The target was the beta-sandwich domain protein of the ATP synthase delta/epsilon subunit from Gleimia, and the sequence used may represent only one domain of it. The site lay mostly on beta strands and their adjoining loops, and the binder was a 125-residue nanobody.

Target sequence: MKTANMLQVEVVTRKAQLWSGNATSVVVPAADGDLGILPKREPILAVLRAGTIRLDSESEGRLEFQVTGGFVSVDADFVTVVAEDGHML

Starting nanobody: DVQLVESGGGLVQPGGSLRLSCAASGRTRPILTMGWFRQAPGKEREFVVAIDIFGRIHDAVSLEGRFTISRDNAKNTVYLQINSLRPEDTAVYYCASSFRLHFYSTLSESDFDYWGQGTLVTVSS

Predicted starting complex, target first:
Amino acid sequence: MKTANMLQVEVVTRKAQLWSGNATSVVVPAADGDLGILPKREPILAVLRAGTIRLDSESEGRLEFQVTGGFVSVDADFVTVVAEDGHML
Amino acid sequence: DVQLVESGGGLVQPGGSLRLSCAASGRTRPILTMGWFRQAPGKEREFVVAIDIFGRIHDAVSLEGRFTISRDNAKNTVYLQINSLRPEDTAVYYCASSFRLHFYSTLSESDFDYWGQGTLVTVSS
Repeated sequence: MKTANMLQVEVVTRKAQLWSGNATSVVVPAADGDLGILPKREPILAVLRAGTIRLDSESEGRLEFQVTGGFVSVDADFVTVVAEDGHML
Repeated sequence: DVQLVESGGGLVQPGGSLRLSCAASGRTRPILTMGWFRQAPGKEREFVVAIDIFGRIHDAVSLEGRFTISRDNAKNTVYLQINSLRPEDTAVYYCASSFRLHFYSTLSESDFDYWGQGTLVTVSS
């Protein structure tokens, strides 16, 4: 059964909500190295450097976003990226 | 779930000021927008003002700058300074929160997911 192994993801910037949806994985450019996020992860709040967010979406394939920094919050399979600026690639 | 607790209401004379606060607890994911609505006796609840995690302010156009909102993101707390109070400002003031950013200038009840129980502001001589 594959019904419960999804992350609920939001990628937001000051100017726009870049994407909202479900994903099987997210990789973010954390300040001290890329951080991979899978379902069932322990909670984390991490600072992001400028770089690329990558995710494997449930329905839209692999998506990438360029961001200028910010933070990621992970808890209970919710992943929220909050960045000052960015765009979908 | 998110709990929102308002405080700071009370009885005040016309021309006076009050500062309301609303503290959010109960969730660890970021609350991206917090704001205030009010409901006067016999009236529908109306939008007053909101602020997002980036500091963008949404306000009802007719408030004439008398309502100032600020936010402490670390405490998940929002504050509403109400100045030059008038009798028509008498209402129950409700805190509301959302996990989304909003890009319209004026917001509605459907833009918010969680609500406090309200704090009463009475403006009378």

Residues are numbered sequentially along each chain, not by an antibody scheme. One part of the site ran from the target's Glu10 to Gln17, with Arg14 and Lys15 in a loop, and the other lay between about Phe71 and Glu84. Every structure here was predicted, and every verdict on binding was computed from those structures rather than measured. Each mutant was built on the running best and compared with it, beginning with the starting nanobody.

The mutation F54W changed a CDR2 phenylalanine that rested against the target's Thr13, Arg14, Val82, Ala83 and Glu84 and made a backbone hydrogen bond with Arg14. It was predicted to weaken binding. The mutant could not be placed reliably on the target, so its contacts were unknown. The larger indole may not have fitted where the two parts of the site met.

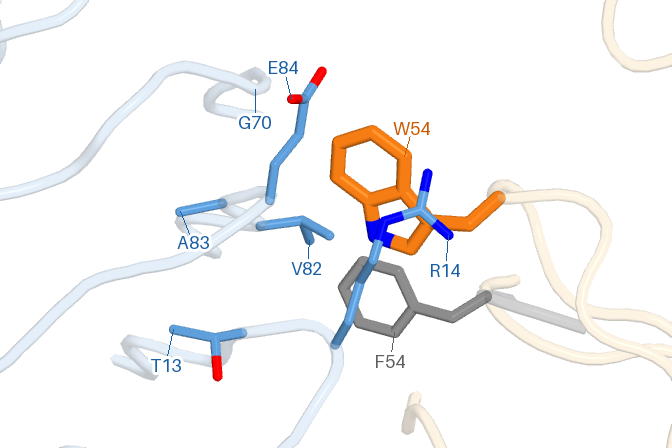
F54W beside target Thr13, Arg14, Val82, Ala83 and Glu84, with the old side chain in gray, the new one in orange and target residues in blue. Here and below, any dashes link polar atoms that lie close in one sampled model; the text follows the consensus of the predictions, so the two can differ.

F54H put histidine in place of the same ring, between the target's Arg14 loop and Val82 to Glu84. The modelled interaction became much weaker, and again no dependable pose emerged. Histidine is smaller and more polar than phenylalanine, so excess bulk could not be the whole explanation at this position. The spot probably suited both the shape and the nonpolar surface of a phenyl ring.

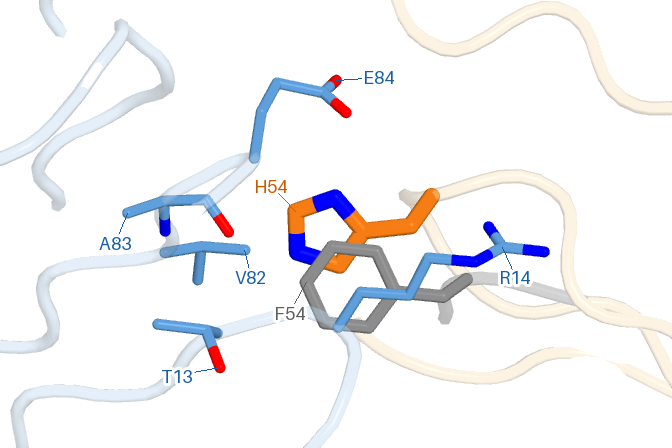
F54H with target Thr13, Arg14, Val82, Ala83 and Glu84.

In CDR1, R27G removed an arginine side chain that had no consistent contact with the target. The calculation favored this mutant, and it became the running best. Gly27 only grazed the target's Asp75, but the binder's Leu32 gained a contact with Val82. The benefit was probably indirect: glycine allows backbone angles that other residues resist, and may have let the loop settle better.

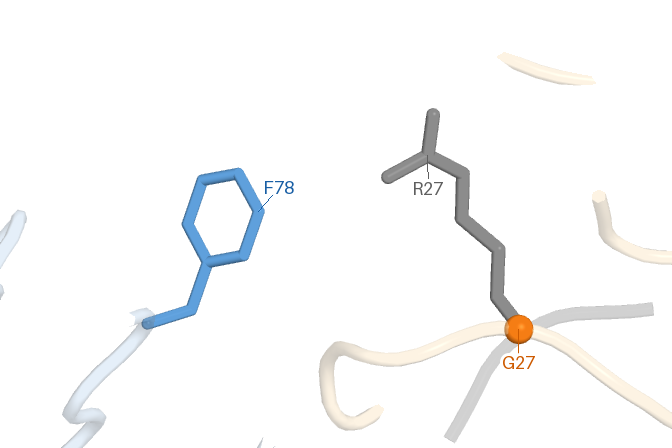
R27G with target Phe78.

L101V shortened a CDR3 leucine that lay against the target's Val12. This mutant was predicted to bind better and was carried forward with Gly27. Valine kept the contact with Val12, while the binder's Phe54 lost its contact with Glu84. The contacts did not explain the gain, though a compact hydrophobic side chain may have been easier to accommodate here.

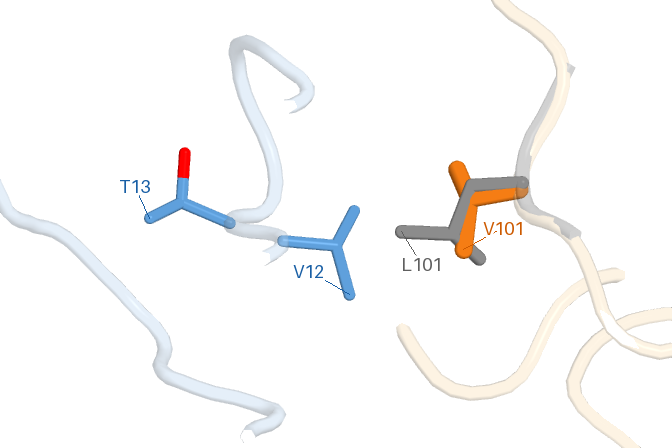
L101V with target Val12 and Thr13.

P30I replaced the CDR1 proline that sat on the target's Ser73 and Thr80. Predicted binding was essentially unchanged, and the running best kept its proline. Isoleucine held both contacts and also reached Phe71, while the binder's Leu32 picked up Thr80 and its Arg56 leaned on Arg14. The position evidently tolerated another modest aliphatic residue, but the added contacts brought no net advantage.

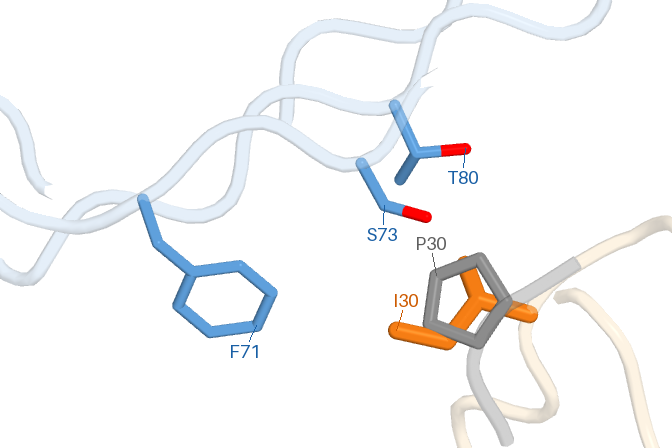
P30I with target Phe71, Ser73 and Thr80.

L32I swapped a CDR1 leucine, now resting on the target's Val82, for its isomer. It was strongly disfavored by the calculation, which found no trustworthy placement for the mutant. Since size and hydrophobicity hardly changed, shape was the likely cause. Isoleucine branches next to the backbone, which could have disturbed the loop or kept the side chain from meeting Val82 as leucine did.

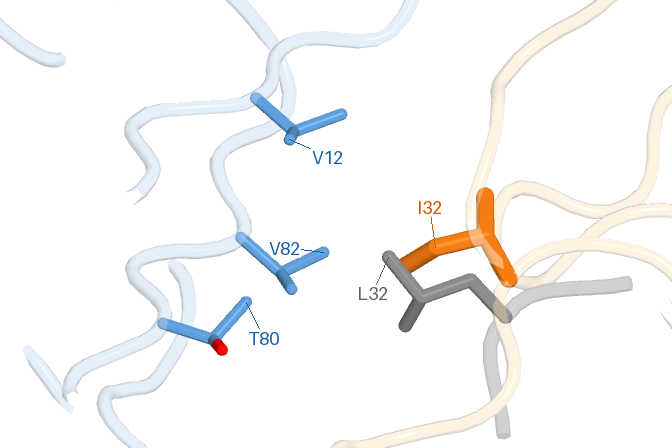
L32I with target Val12, Thr80 and Val82.

R56Y changed a CDR2 arginine that hydrogen-bonded to the backbone of the target's Arg14. The mutant was predicted to bind far worse, and its position on the target was uncertain. Arginine carries hydrogen-bond donors at the end of a long, flexible chain, well suited to reaching a backbone carbonyl. A rigid tyrosine probably could not reproduce that geometry.

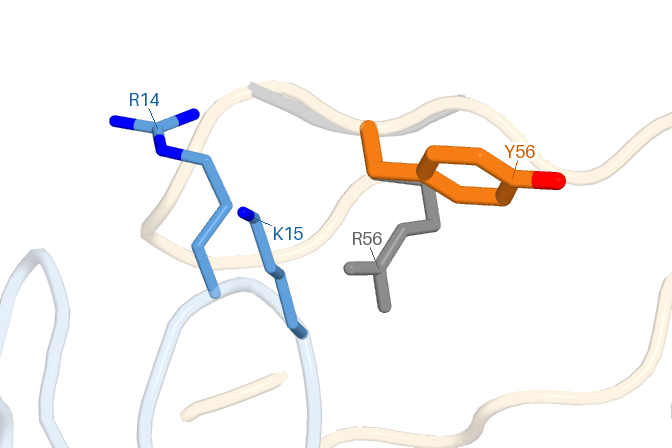
R56Y with target Arg14 and Lys15.

R100Y and F103Y were introduced together in CDR3, where Arg100 had only brushed the target's Glu10 and Phe103 had lain against Lys15 and Ala16. The pair was predicted to strengthen binding, and both joined Gly27 and Val101 in the running best. Tyr100 made fuller contact with Glu10. Tyr103 kept the old contacts, extended to Gln17, and hydrogen-bonded to the backbone of Thr13, Ala16 and Gln17. Adding a hydroxyl plausibly let the ring engage exposed backbone groups without giving up its packing. Neither mutation was tested alone, however, so the gain could not be assigned to either.

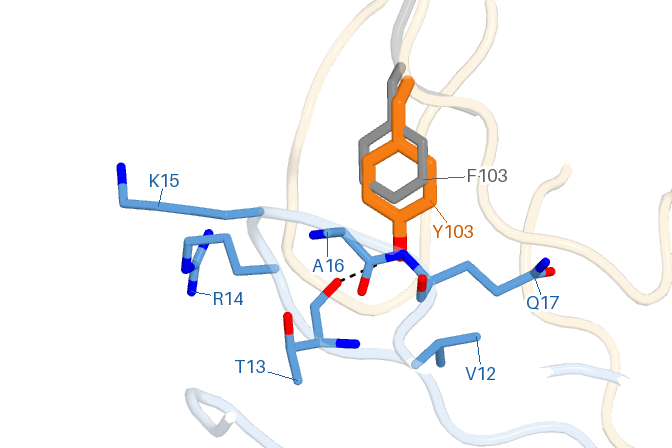
F103Y with the target segment from Val12 to Gln17.

F54Y added the same hydroxyl to the CDR2 phenylalanine, which still contacted the target's Thr13, Arg14, Val82 and Ala83 and kept its backbone hydrogen bond with Arg14. The modelled interaction weakened sharply, leaving no convincing pose. The hydroxyl may have lacked room or a bonding partner. Taken with tryptophan and histidine, this suggested a close-fitting spot that accepted neither extra bulk nor polar atoms on the ring.

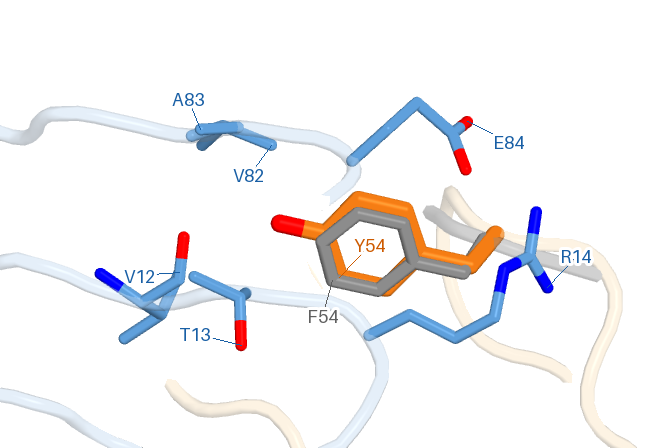
F54Y laid onto the earlier design's pose, with target Thr13, Arg14, Val82, Ala83 and Glu84.

Y103I replaced the CDR3 tyrosine that lay along the target's Lys15, Ala16 and Gln17 and hydrogen-bonded to the backbone there and at Thr13. The calculation disfavored it heavily and could not settle on a binding mode. Isoleucine is hydrophobic but has neither a flat ring nor a hydroxyl, so nonpolar character alone seemed insufficient.

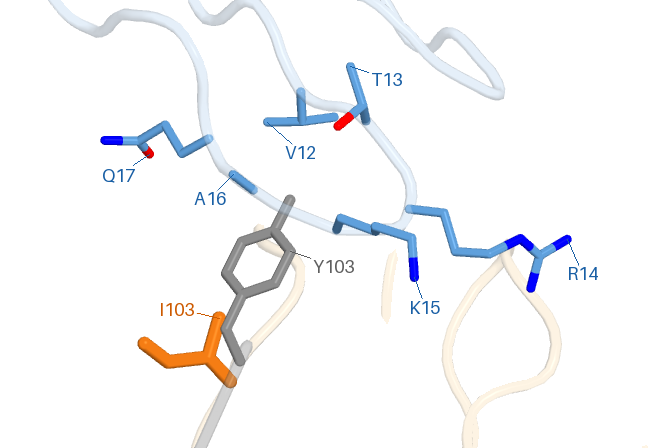
Y103I laid onto the earlier design's pose, with target Val12 to Gln17.

Y103A cut the same tyrosine back to a methyl group, removing the ring and hydroxyl that met the target between Thr13 and Gln17. Much weaker binding was predicted, with no reliable pose. Alanine is unlikely to clash with anything, so this result pointed to the loss of the tyrosine's own interactions as the problem.

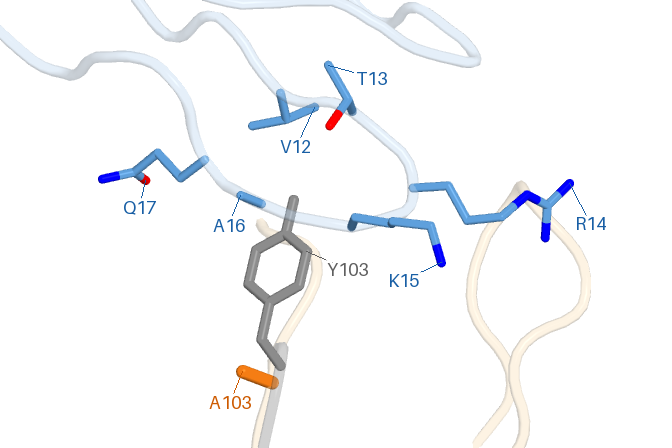
Y103A laid onto the earlier design's pose, with target Val12 to Gln17.

V101F and Y103L were combined in one mutant. Val101 by then made only slight contact with the target's Val12, while Tyr103 supplied the packing and hydrogen bonds around Ala16. This mutant was predicted to bind far worse and could not be positioned with confidence. Given the other replacements at 103, losing the tyrosine could have been enough to account for that. Phenylalanine might also have crowded Val12, but its effect was not isolated.

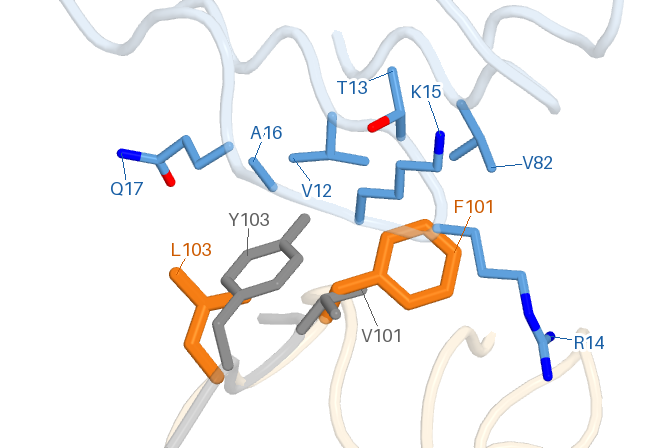
V101F and Y103L with target Val12 to Gln17 and Val82.

Y103D put a short acidic side chain where tyrosine had contacted the target's Lys15, Ala16 and Gln17. It was predicted to weaken binding greatly, and no credible pose was found. Any attraction to nearby Lys15 or Arg14 apparently did not make up for the missing ring. A carboxylate also cannot donate a hydrogen bond to a backbone carbonyl, as a tyrosine hydroxyl can.

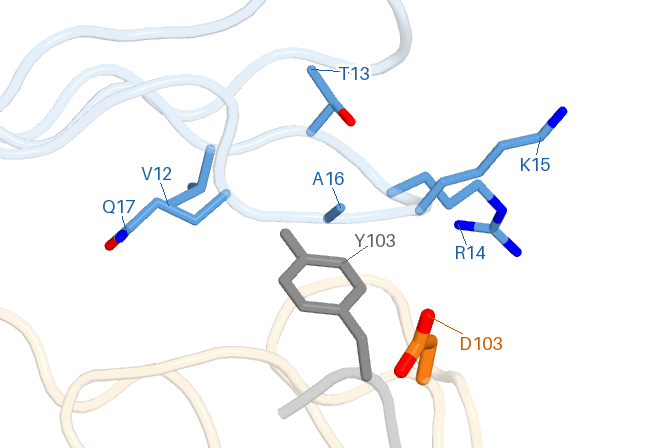
Y103D with target Val12 to Gln17.

Back in CDR1, R29A truncated an arginine that lay against the target's Phe78. The modelled interaction was far weaker, and the mutant's placement was unresolved. Arginine can rest its aliphatic chain and flat, charged tip on an aromatic ring, and alanine was probably too short to replace that contact.

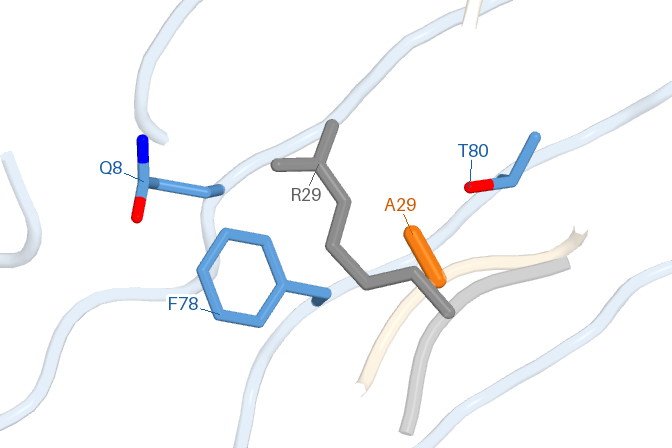
R29A with target Gln8, Phe78 and Thr80.

R29S exchanged that arginine, the partner of the target's Phe78, for a small polar residue. This too was strongly disfavored by the calculation and gave no dependable pose. Polarity did not appear to substitute for what arginine offered, although alanine and serine could not distinguish whether length, charge or both mattered.

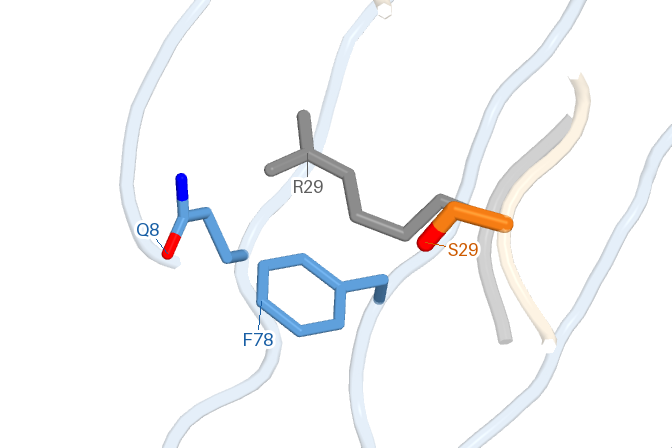
R29S laid onto the earlier design's pose, with target Gln8 and Phe78.

I53V and Y100W were made together. Ile53 in CDR2 had only skimmed the target's Val82, and Tyr100 in CDR3 had rested on Glu10. The mutant was predicted to bind much worse. Yet Val53 contacted Phe71 and Val82, Trp100 stayed on Glu10, and the binder's Arg29 gained a salt bridge with Glu10. These contacts did not explain the loss, and neither mutation could be singled out as its cause.

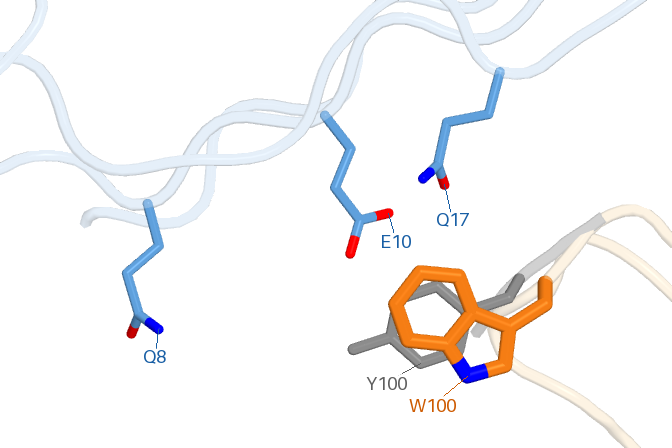
Y100W with target Gln8, Glu10 and Gln17.

P30Y placed a large aromatic residue where proline sat on the target's Ser73 and Thr80. The calculation strongly disfavored the mutant and produced no reliable pose. Because isoleucine had been tolerated on an earlier running best, proline's rigidity was probably not essential. More likely, tyrosine was too large for the space between CDR1 and the target's strands.

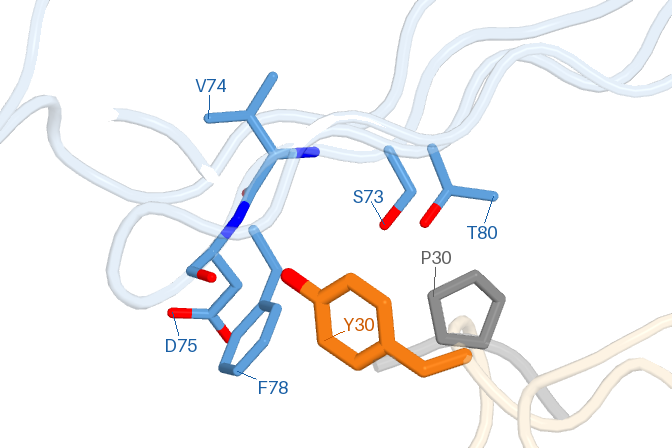
P30Y laid onto the earlier design's pose, with target Ser73, Asp75, Phe78 and Thr80.

The best design overall carried R27G, R100Y, L101V and F103Y. It was predicted to bind far better than the starting nanobody, although its modelled interface was only moderately confident.

Final nanobody: DVQLVESGGGLVQPGGSLRLSCAASGGTRPILTMGWFRQAPGKEREFVVAIDIFGRIHDAVSLEGRFTISRDNAKNTVYLQINSLRPEDTAVYYCASSFYVHYYSTLSESDFDYWGQGTLVTVSS

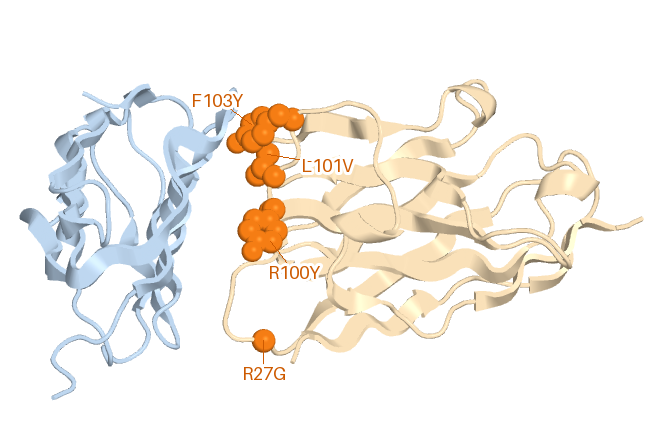
The final complex, with the target in pale blue, the binder in pale orange and the side chains that differ from the start as orange spheres.

The predictions favored a binder that held the target's Thr13 to Gln17 segment with both CDR2 and CDR3. That meant a plain phenyl ring at binder position 54, bridging to Val82 and Ala83, an arginine at 56 to reach the backbone of Arg14, and an aromatic ring at 103, where tyrosine both packed and hydrogen-bonded to the target's backbone. Tyr100 against Glu10 was favored in combination with Tyr103, and the compact valine was preferred to leucine at 101. CDR1 covered the other part of the site, with Thr28 on the target's Asp75 and Ala76, Arg29 on Phe78, a modest aliphatic residue at 30 on Ser73 and Thr80, and Leu32 on Val82. Glycine was preferred to arginine at 27.

The calculations argued against larger or more polar rings at 54, aliphatic or acidic residues at 103, small residues at 29, tyrosine at 30 or 56, isoleucine at 32, and the pairing of Val53 with Trp100. On this target, predicted binding seemed to depend more on exact side-chain shape and on hydrogen bonds to the target's backbone than on simply adding contacts.